The target was uS8c, a protein of the small subunit of the chloroplast ribosome in flowering plants (Mesangiospermae).

Target sequence: MVRVSVLNDALKSMYNAEKRGKRQVMIRPSSKVIIKFLLVMQKHGYIGEFEYVDDHRAGKIVVELNGRLNKCGVISPRFDVGVKEIEGWTARLLPSRQFGFIVLTTSAGIMDHEEARRKNVGGKVLGFFY

Starting design, a 76-residue minibinder: SRAALERRFQMEFMTAQAQIQRSQDRRLAERLFRRLFRRYGSDPEFRAILEEIRAEMREYVRDAEEFEREIREERQ

Predicted complex (target, then binder):
Amino acid sequence: MVRVSVLNDALKSMYNAEKRGKRQVMIRPSSKVIIKFLLVMQKHGYIGEFEYVDDHRAGKIVVELNGRLNKCGVISPRFDVGVKEIEGWTARLLPSRQFGFIVLTTSAGIMDHEEARRKNVGGKVLGFFY
Amino acid sequence: SRAALERRFQMEFMTAQAQIQRSQDRRLAERLFRRLFRRYGSDPEFRAILEEIRAEMREYVRDAEEFEREIREERQ
């Protein structure tokens, strides 16, 4: 293993738990990037509620799963994508234009590609879910 | 130009990662990385990125194969 990504591990855990039919998954460690990624997923109804648990270490997150998450993952490295390029990248990275979201880190925060387009900001690609 | 080359690399590489994660197919992953290394591997900066992420994608696919085996065993 050449490199460990905390976000990648979190998304893999969520995907695997959903495939097993689990109703919850624990993500360890927590991070601000993970929490913000989860907020985007929750906003669009792909996961249920989640809760931070202080374990006096890096923290844990318990996420409720609702069976709507088909896939999620990271894209590395975090390549720059301009506002005008977003549409092309949704076509390349997502299964259809009507399903799924690209998650970006921008100067205005971590957000999905629809919000980034509305705010007319580009950013770096973090990953996707659908 | 350098900017155009970087854009082309980004486009192909991000697309490849999405395809690998969608398919979880080891042979597809190896084919895509062989192509990427052939096209971009002479550039030290691109090669370093490719080497790092290939290791991650190989692990991703291996974990997916192991998970599927586990699911199959649980259902027996």

The site on the target included a largely hydrophobic surface (Ile75, Pro77, Phe79, Trp89, Leu93, Val125 and Phe128) and a basic helix bearing Lys12, Lys19 and Arg20. The binder's first helix lay on the hydrophobic surface, and its third reached the basic residues. Binding was never measured; all structures and outcomes here were computed predictions.

The first candidate changed the binder's glutamate 68 to leucine, and predicted affinity was reduced. The glutamate, in the third helix, had formed a salt bridge with target Lys19, whereas leucine found no lasting contact. Binder Ile71 and Glu74 also lost hold of target Arg20. Removing an acid beside this basic patch probably accounted for the decline.

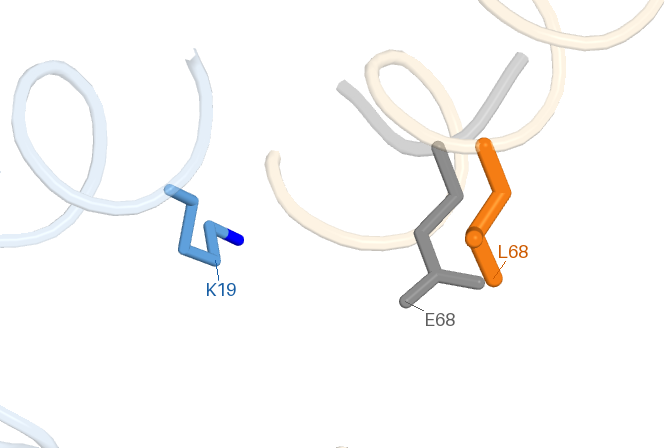
Glutamate 68 (gray) to leucine (orange), with target Lys19 (blue). Throughout, dashed lines are the polar contacts of just the one model drawn; some don't hold up in repeat predictions, and the text doesn't count them.

Changing glutamine 17 to leucine seemed to hurt predicted binding badly. This first-helix glutamine had rested against target Ile75 and hydrogen-bonded to the backbone of Ser76. A leucine side chain cannot make that bond, and the binder could no longer be placed reliably.

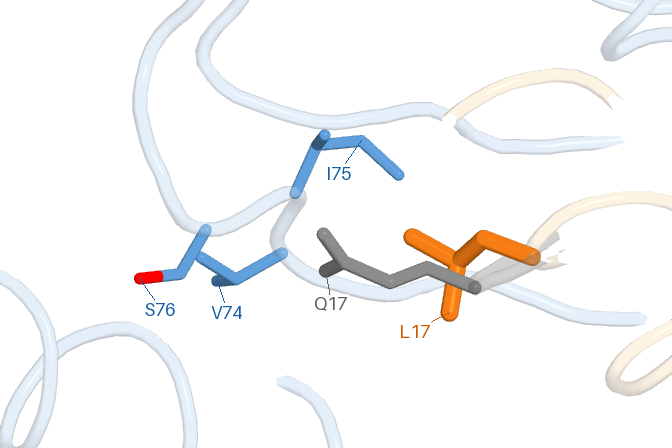
Glutamine 17 to leucine, with target Val74, Ile75 and Ser76.

In the starting binder, glutamine 10 to tyrosine sharply reduced modelled binding. The glutamine had lain against target Phe79. The larger ring may have fitted poorly there, but the complex was too uncertain to tell.

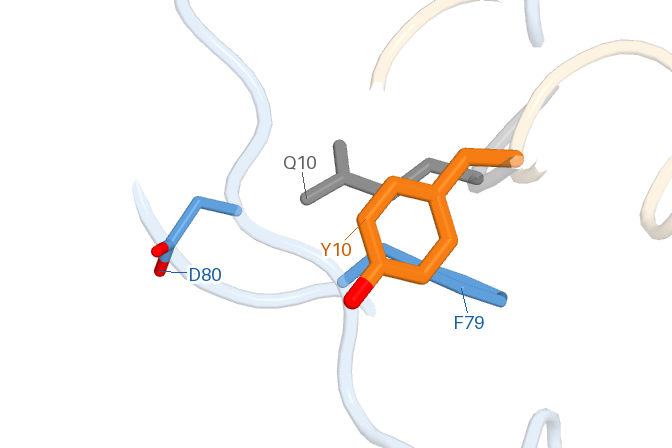
Glutamine 10 to tyrosine, with target Phe79 and Asp80.

With glutamate 70 changed to isoleucine, expected binding dropped steeply. The mutation removed a salt bridge to target Arg20 and left no dependable binding arrangement, again suggesting that charge pairing mattered along the third helix.

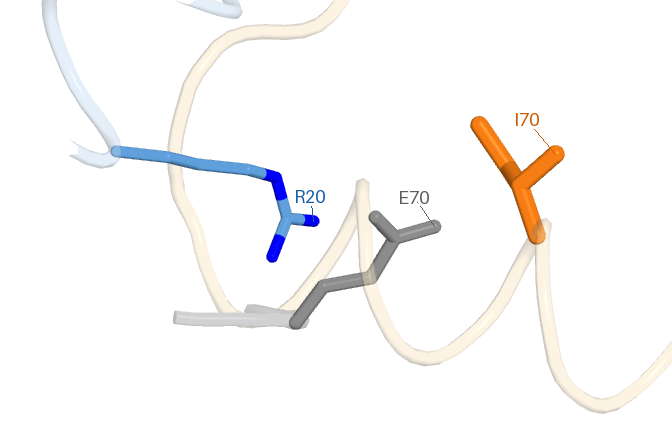
Glutamate 70 to isoleucine, overlaid on the earlier pose beside target Arg20.

After methionine 11 to isoleucine, threonine 15 to tyrosine and glutamine 24 to isoleucine, predicted affinity was greatly reduced. Met11 had packed against target Trp89 and Arg92, while Thr15 and the loop residue Gln24 had only grazed the target. The binder's placement became uncertain, and no single mutation could be blamed.

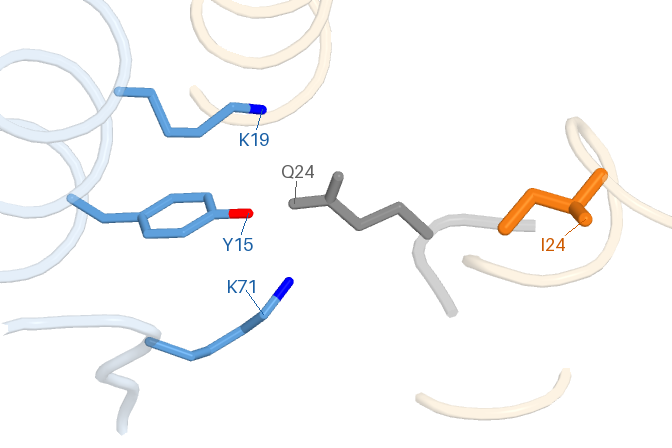
Glutamine 24 to isoleucine, overlaid on the earlier pose beside target Tyr15, Lys19 and Lys71.

Combining glutamine 10 to methionine, glutamine 21 to aspartate and phenylalanine 67 to threonine appeared very harmful to computed binding. Gln21 had hydrogen-bonded with target Lys71 and Val74 and touched Phe128, while the other two residues had met target Phe79 and the basic helix. With both contacting helices altered and no credible complex, the cause stayed unresolved.

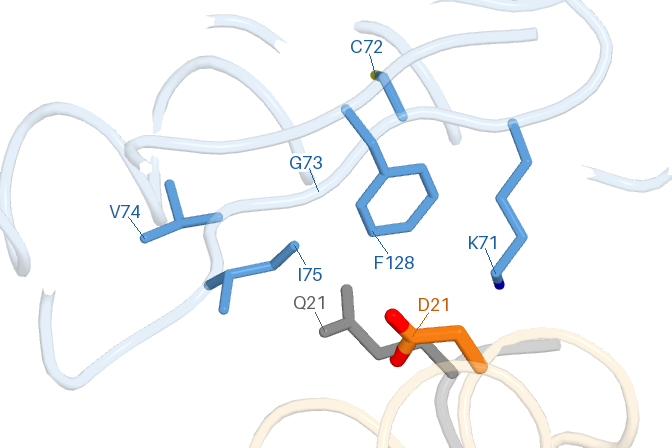
Glutamine 21 to aspartate, with target Lys71 through Ile75 and Phe128.

Together, glutamine 24 to glycine, glutamate 59 to aspartate and phenylalanine 67 to glycine hardly altered predicted binding. Phe67 had leaned on target Asn16, Lys19 and Arg20, whereas glycine only brushed Lys19. Asp59 grazed target Lys12, and Gly24 held no contact. The ring at position 67 thus looked dispensable, but the starting design remained the current lead.

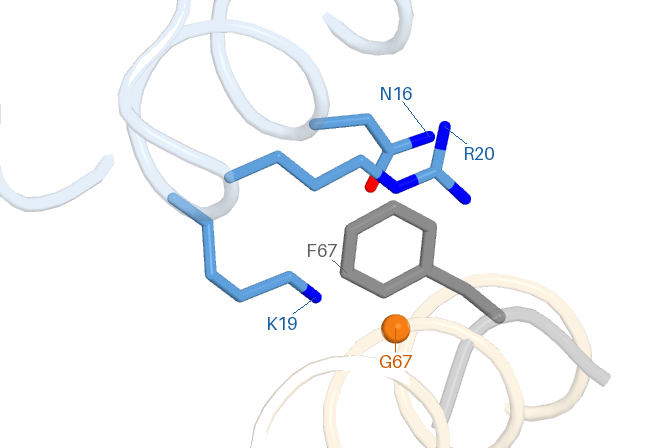
Phenylalanine 67 to glycine, with target Asn16, Lys19 and Arg20.

Given methionine 14 to arginine, modelled binding fell sharply. The methionine had nestled among target Ile75, Phe79, Trp89, Leu93 and Val125. Burying a charge in that greasy pocket was probably too costly, and no convincing complex emerged.

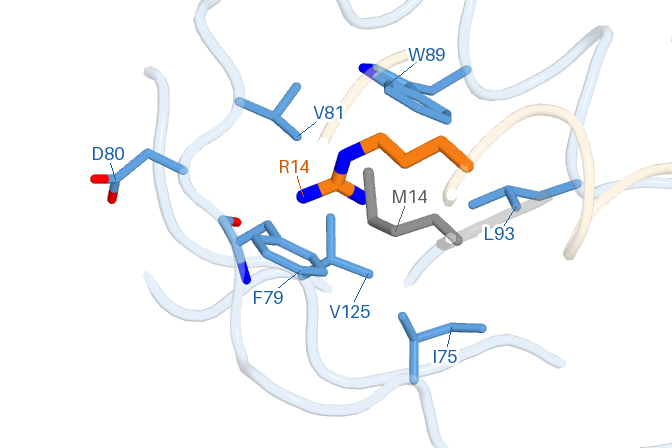
Methionine 14 to arginine, overlaid on the earlier pose among target Ile75, Phe79, Trp89, Leu93 and Val125.

After glutamate 59 to glutamine, predicted affinity improved. Neither side chain made a persistent target contact from this third-helix position, so the contacts did not explain the gain. This candidate became the current lead.

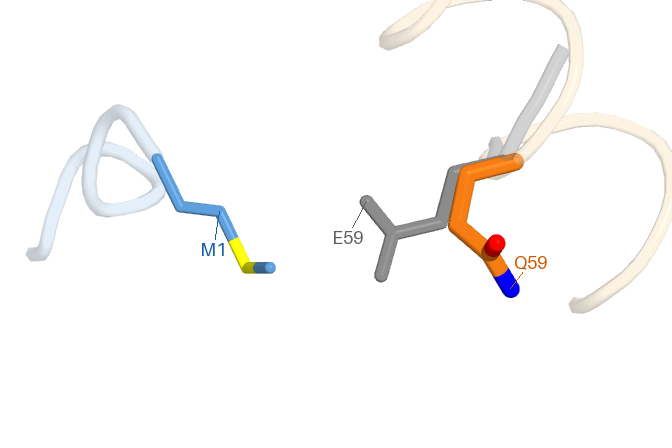
Glutamate 59 to glutamine, with target Met1.

Changing phenylalanine 67 to asparagine seemed to help computed binding. Asparagine kept the packing against target Asn16 and Arg20 and added a hydrogen bond to Arg20, so a small amide apparently suited this polar patch better than a ring. Binder Gln24 also settled against target Tyr15, and binder Ile71 against Lys19. The mutation was kept.

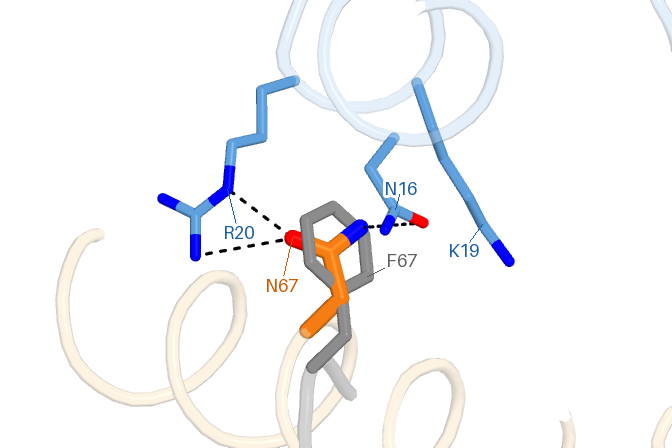
Phenylalanine 67 to asparagine, with target Asn16, Lys19 and Arg20.

In the current lead, phenylalanine 13 to leucine, tyrosine 60 to tryptophan and aspartate 63 to phenylalanine together reduced predicted binding. Trp60 reached beyond target Lys12 to Asn8, Tyr15 and Gly73, but Phe63 replaced a salt bridge to Lys12 with simple packing, and Leu13 lost target Pro77. The losses may have outweighed the additions, although the mutations were not separated.

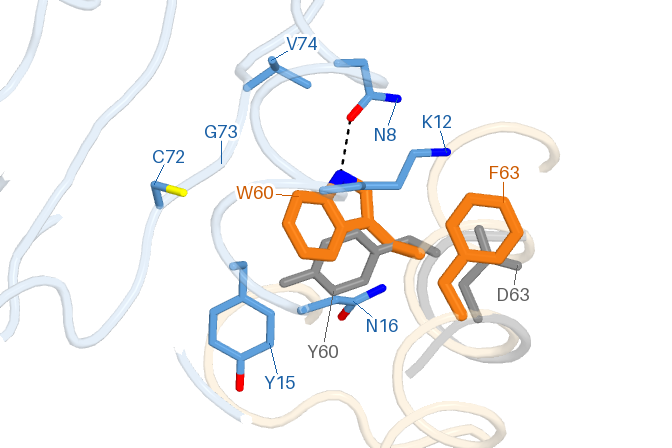
Tyrosine 60 to tryptophan and aspartate 63 to phenylalanine, with target Asn8, Lys12, Tyr15 and Gly73.

With glutamine 10, glutamine 17 and glutamate 56 all changed to tyrosine, expected binding plunged. In the current lead, Gln10 and Gln17 had hydrogen-bonded to the target backbone at Asp80 and Ser76, respectively, while Glu56 had only skimmed Ser76. No trustworthy placement was found, as when either glutamine was mutated alone.

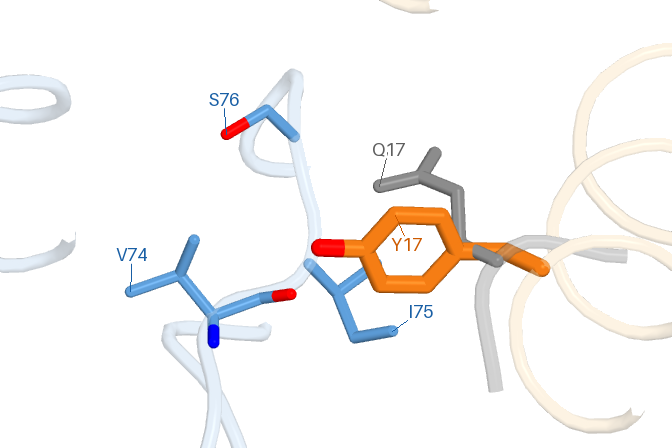
Glutamine 17 to tyrosine, overlaid on the earlier pose beside target Val74, Ile75 and Ser76.

After phenylalanine 9 to tryptophan, predicted affinity was essentially unchanged. Either ring rested on target Phe79, and the larger one found no further partner. The mutation was not kept.

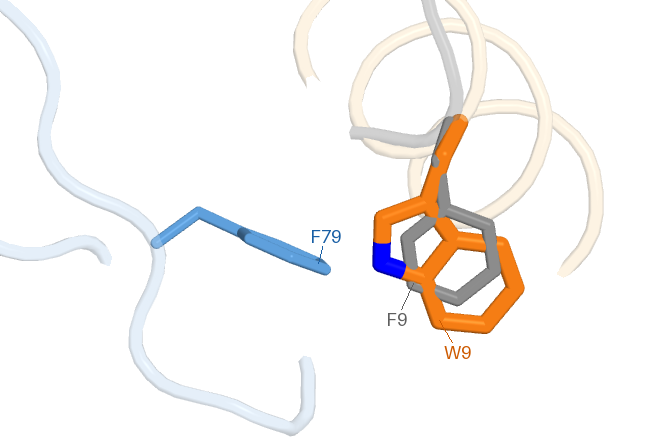
Phenylalanine 9 to tryptophan, with target Phe79.

The combination of phenylalanine 13 to leucine, arginine 22 to histidine and glutamate 52 to arginine appeared to help modelled binding. His22 retained arginine's hydrogen bond to the backbone of target Leu93, packed against Phe128 and Tyr130, and hydrogen-bonded to Tyr130 and, through its own backbone, Lys71. Leu13 kept target Phe79 but gave up Pro77, which binder Ile53 now touched, and Arg52 made only glancing contact. His22 was a plausible but unproven source of the gain, and all three were carried forward.

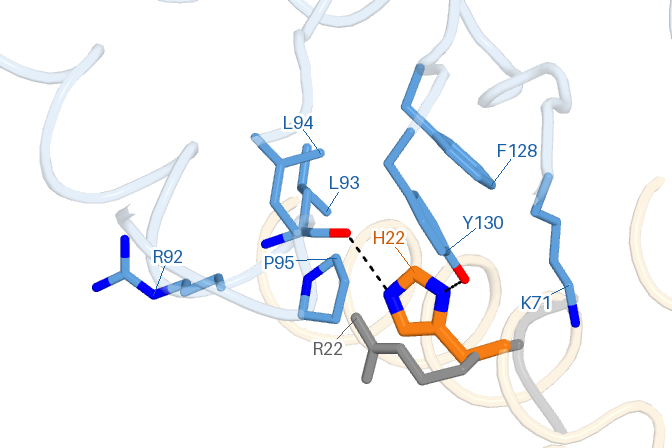
Arginine 22 to histidine, with target Lys71, Leu93, Phe128 and Tyr130.

In this binder, glutamine 10 to leucine, alanine 18 to phenylalanine and glutamine 21 to phenylalanine boosted predicted binding. Where alanine had touched only target Leu93, Phe18 also reached Ile75 and Phe128. Phe21 gave up the hydrogen bond to target Val74 but lay along Gly73, Val74, Ile75 and Phe128, keeping its backbone bond to Lys71. Leu10 met target Pro77 as well as Phe79. Fuller coverage of the hydrophobic surface probably helped, and this candidate became the current lead.

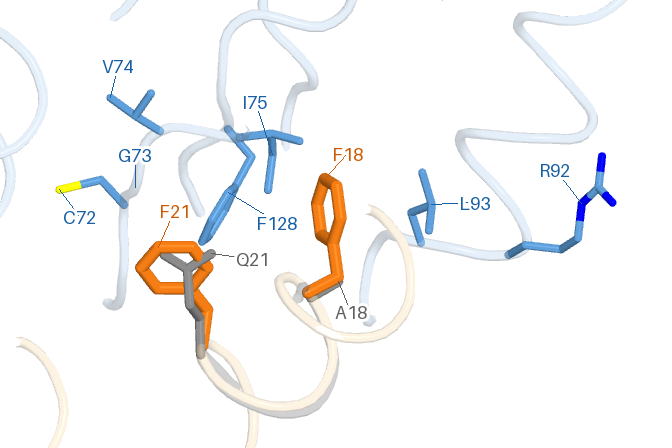
Glutamine 21 and alanine 18 to phenylalanine, with target Gly73, Val74, Ile75, Leu93 and Phe128.

On returning phenylalanine 18 to alanine, computed binding dropped heavily. The position lost target Ile75 and Phe128, and binder Leu13 and Ile53 slipped off target Pro77. This single reversal showed that the ring mattered in the modelled lead, probably by filling space that a methyl group left empty. Phe18 stayed.

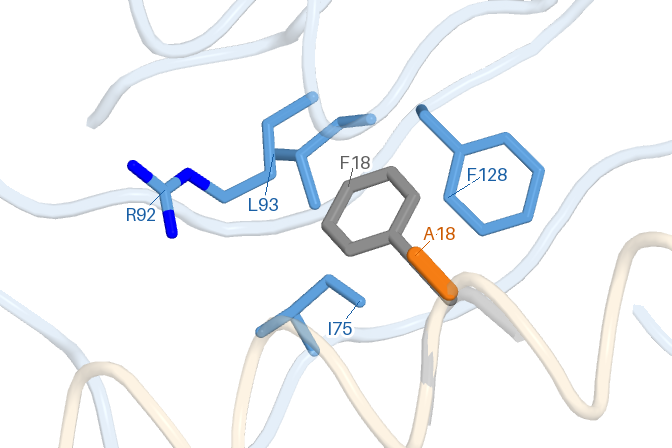
Phenylalanine 18 to alanine, with target Ile75, Arg92, Leu93 and Phe128.

After glutamine 17 to isoleucine, predicted affinity was greatly reduced. Like leucine, isoleucine offered no side-chain hydrogen bond to the backbone of target Ser76, and the binder's position again became uncertain. That polar link seemed necessary even amid stronger hydrophobic packing.

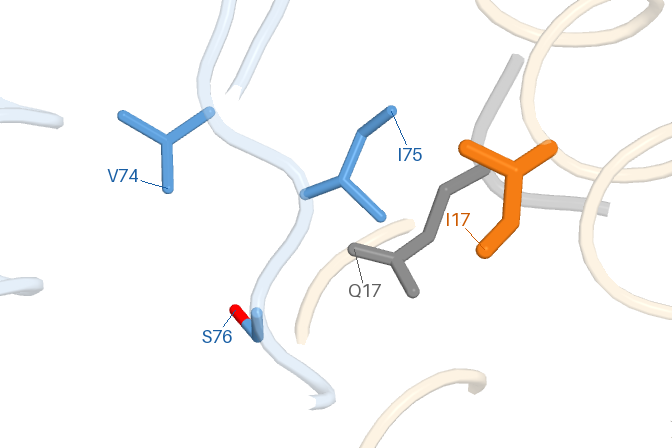
Glutamine 17 to isoleucine, with target Val74, Ile75 and Ser76.

The best design therefore carried Leu10, Leu13, Phe18, Phe21, His22, Arg52, Gln59 and Asn67. It was predicted to bind far better than the starting design, with a confidently modelled interface.

Final sequence: SRAALERRFLMELMTAQFQIFHSQDRRLAERLFRRLFRRYGSDPEFRAILERIRAEMRQYVRDAEENEREIREERQ

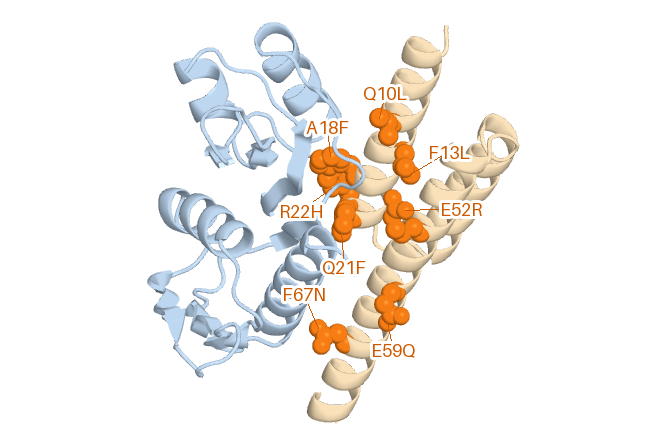
The final complex, with the target pale blue, the binder pale orange and the mutated side chains as orange spheres.

Overall, the predictions favored a first helix that covered the target's hydrophobic surface with nonpolar side chains: methionine at binder position 14 and phenylalanine at 18, supported by Leu10, Met11 and Phe21, whose separate contributions were not isolated. They also favored polar groups where the target offered partners, above all binder Gln17 at the backbone of target Ser76, and probably His22 at target Tyr130.

Along the third helix, they favored acids at binder positions 63 and 70, facing target Lys12 and Arg20, and a small hydrogen-bonding residue at 67. They argued against arginine in the pocket at 14, hydrophobic replacements for Gln17, Glu68 or Glu70, and tyrosine at 10. Added bulk appeared useful where it filled nonpolar space, but not where it displaced a salt bridge.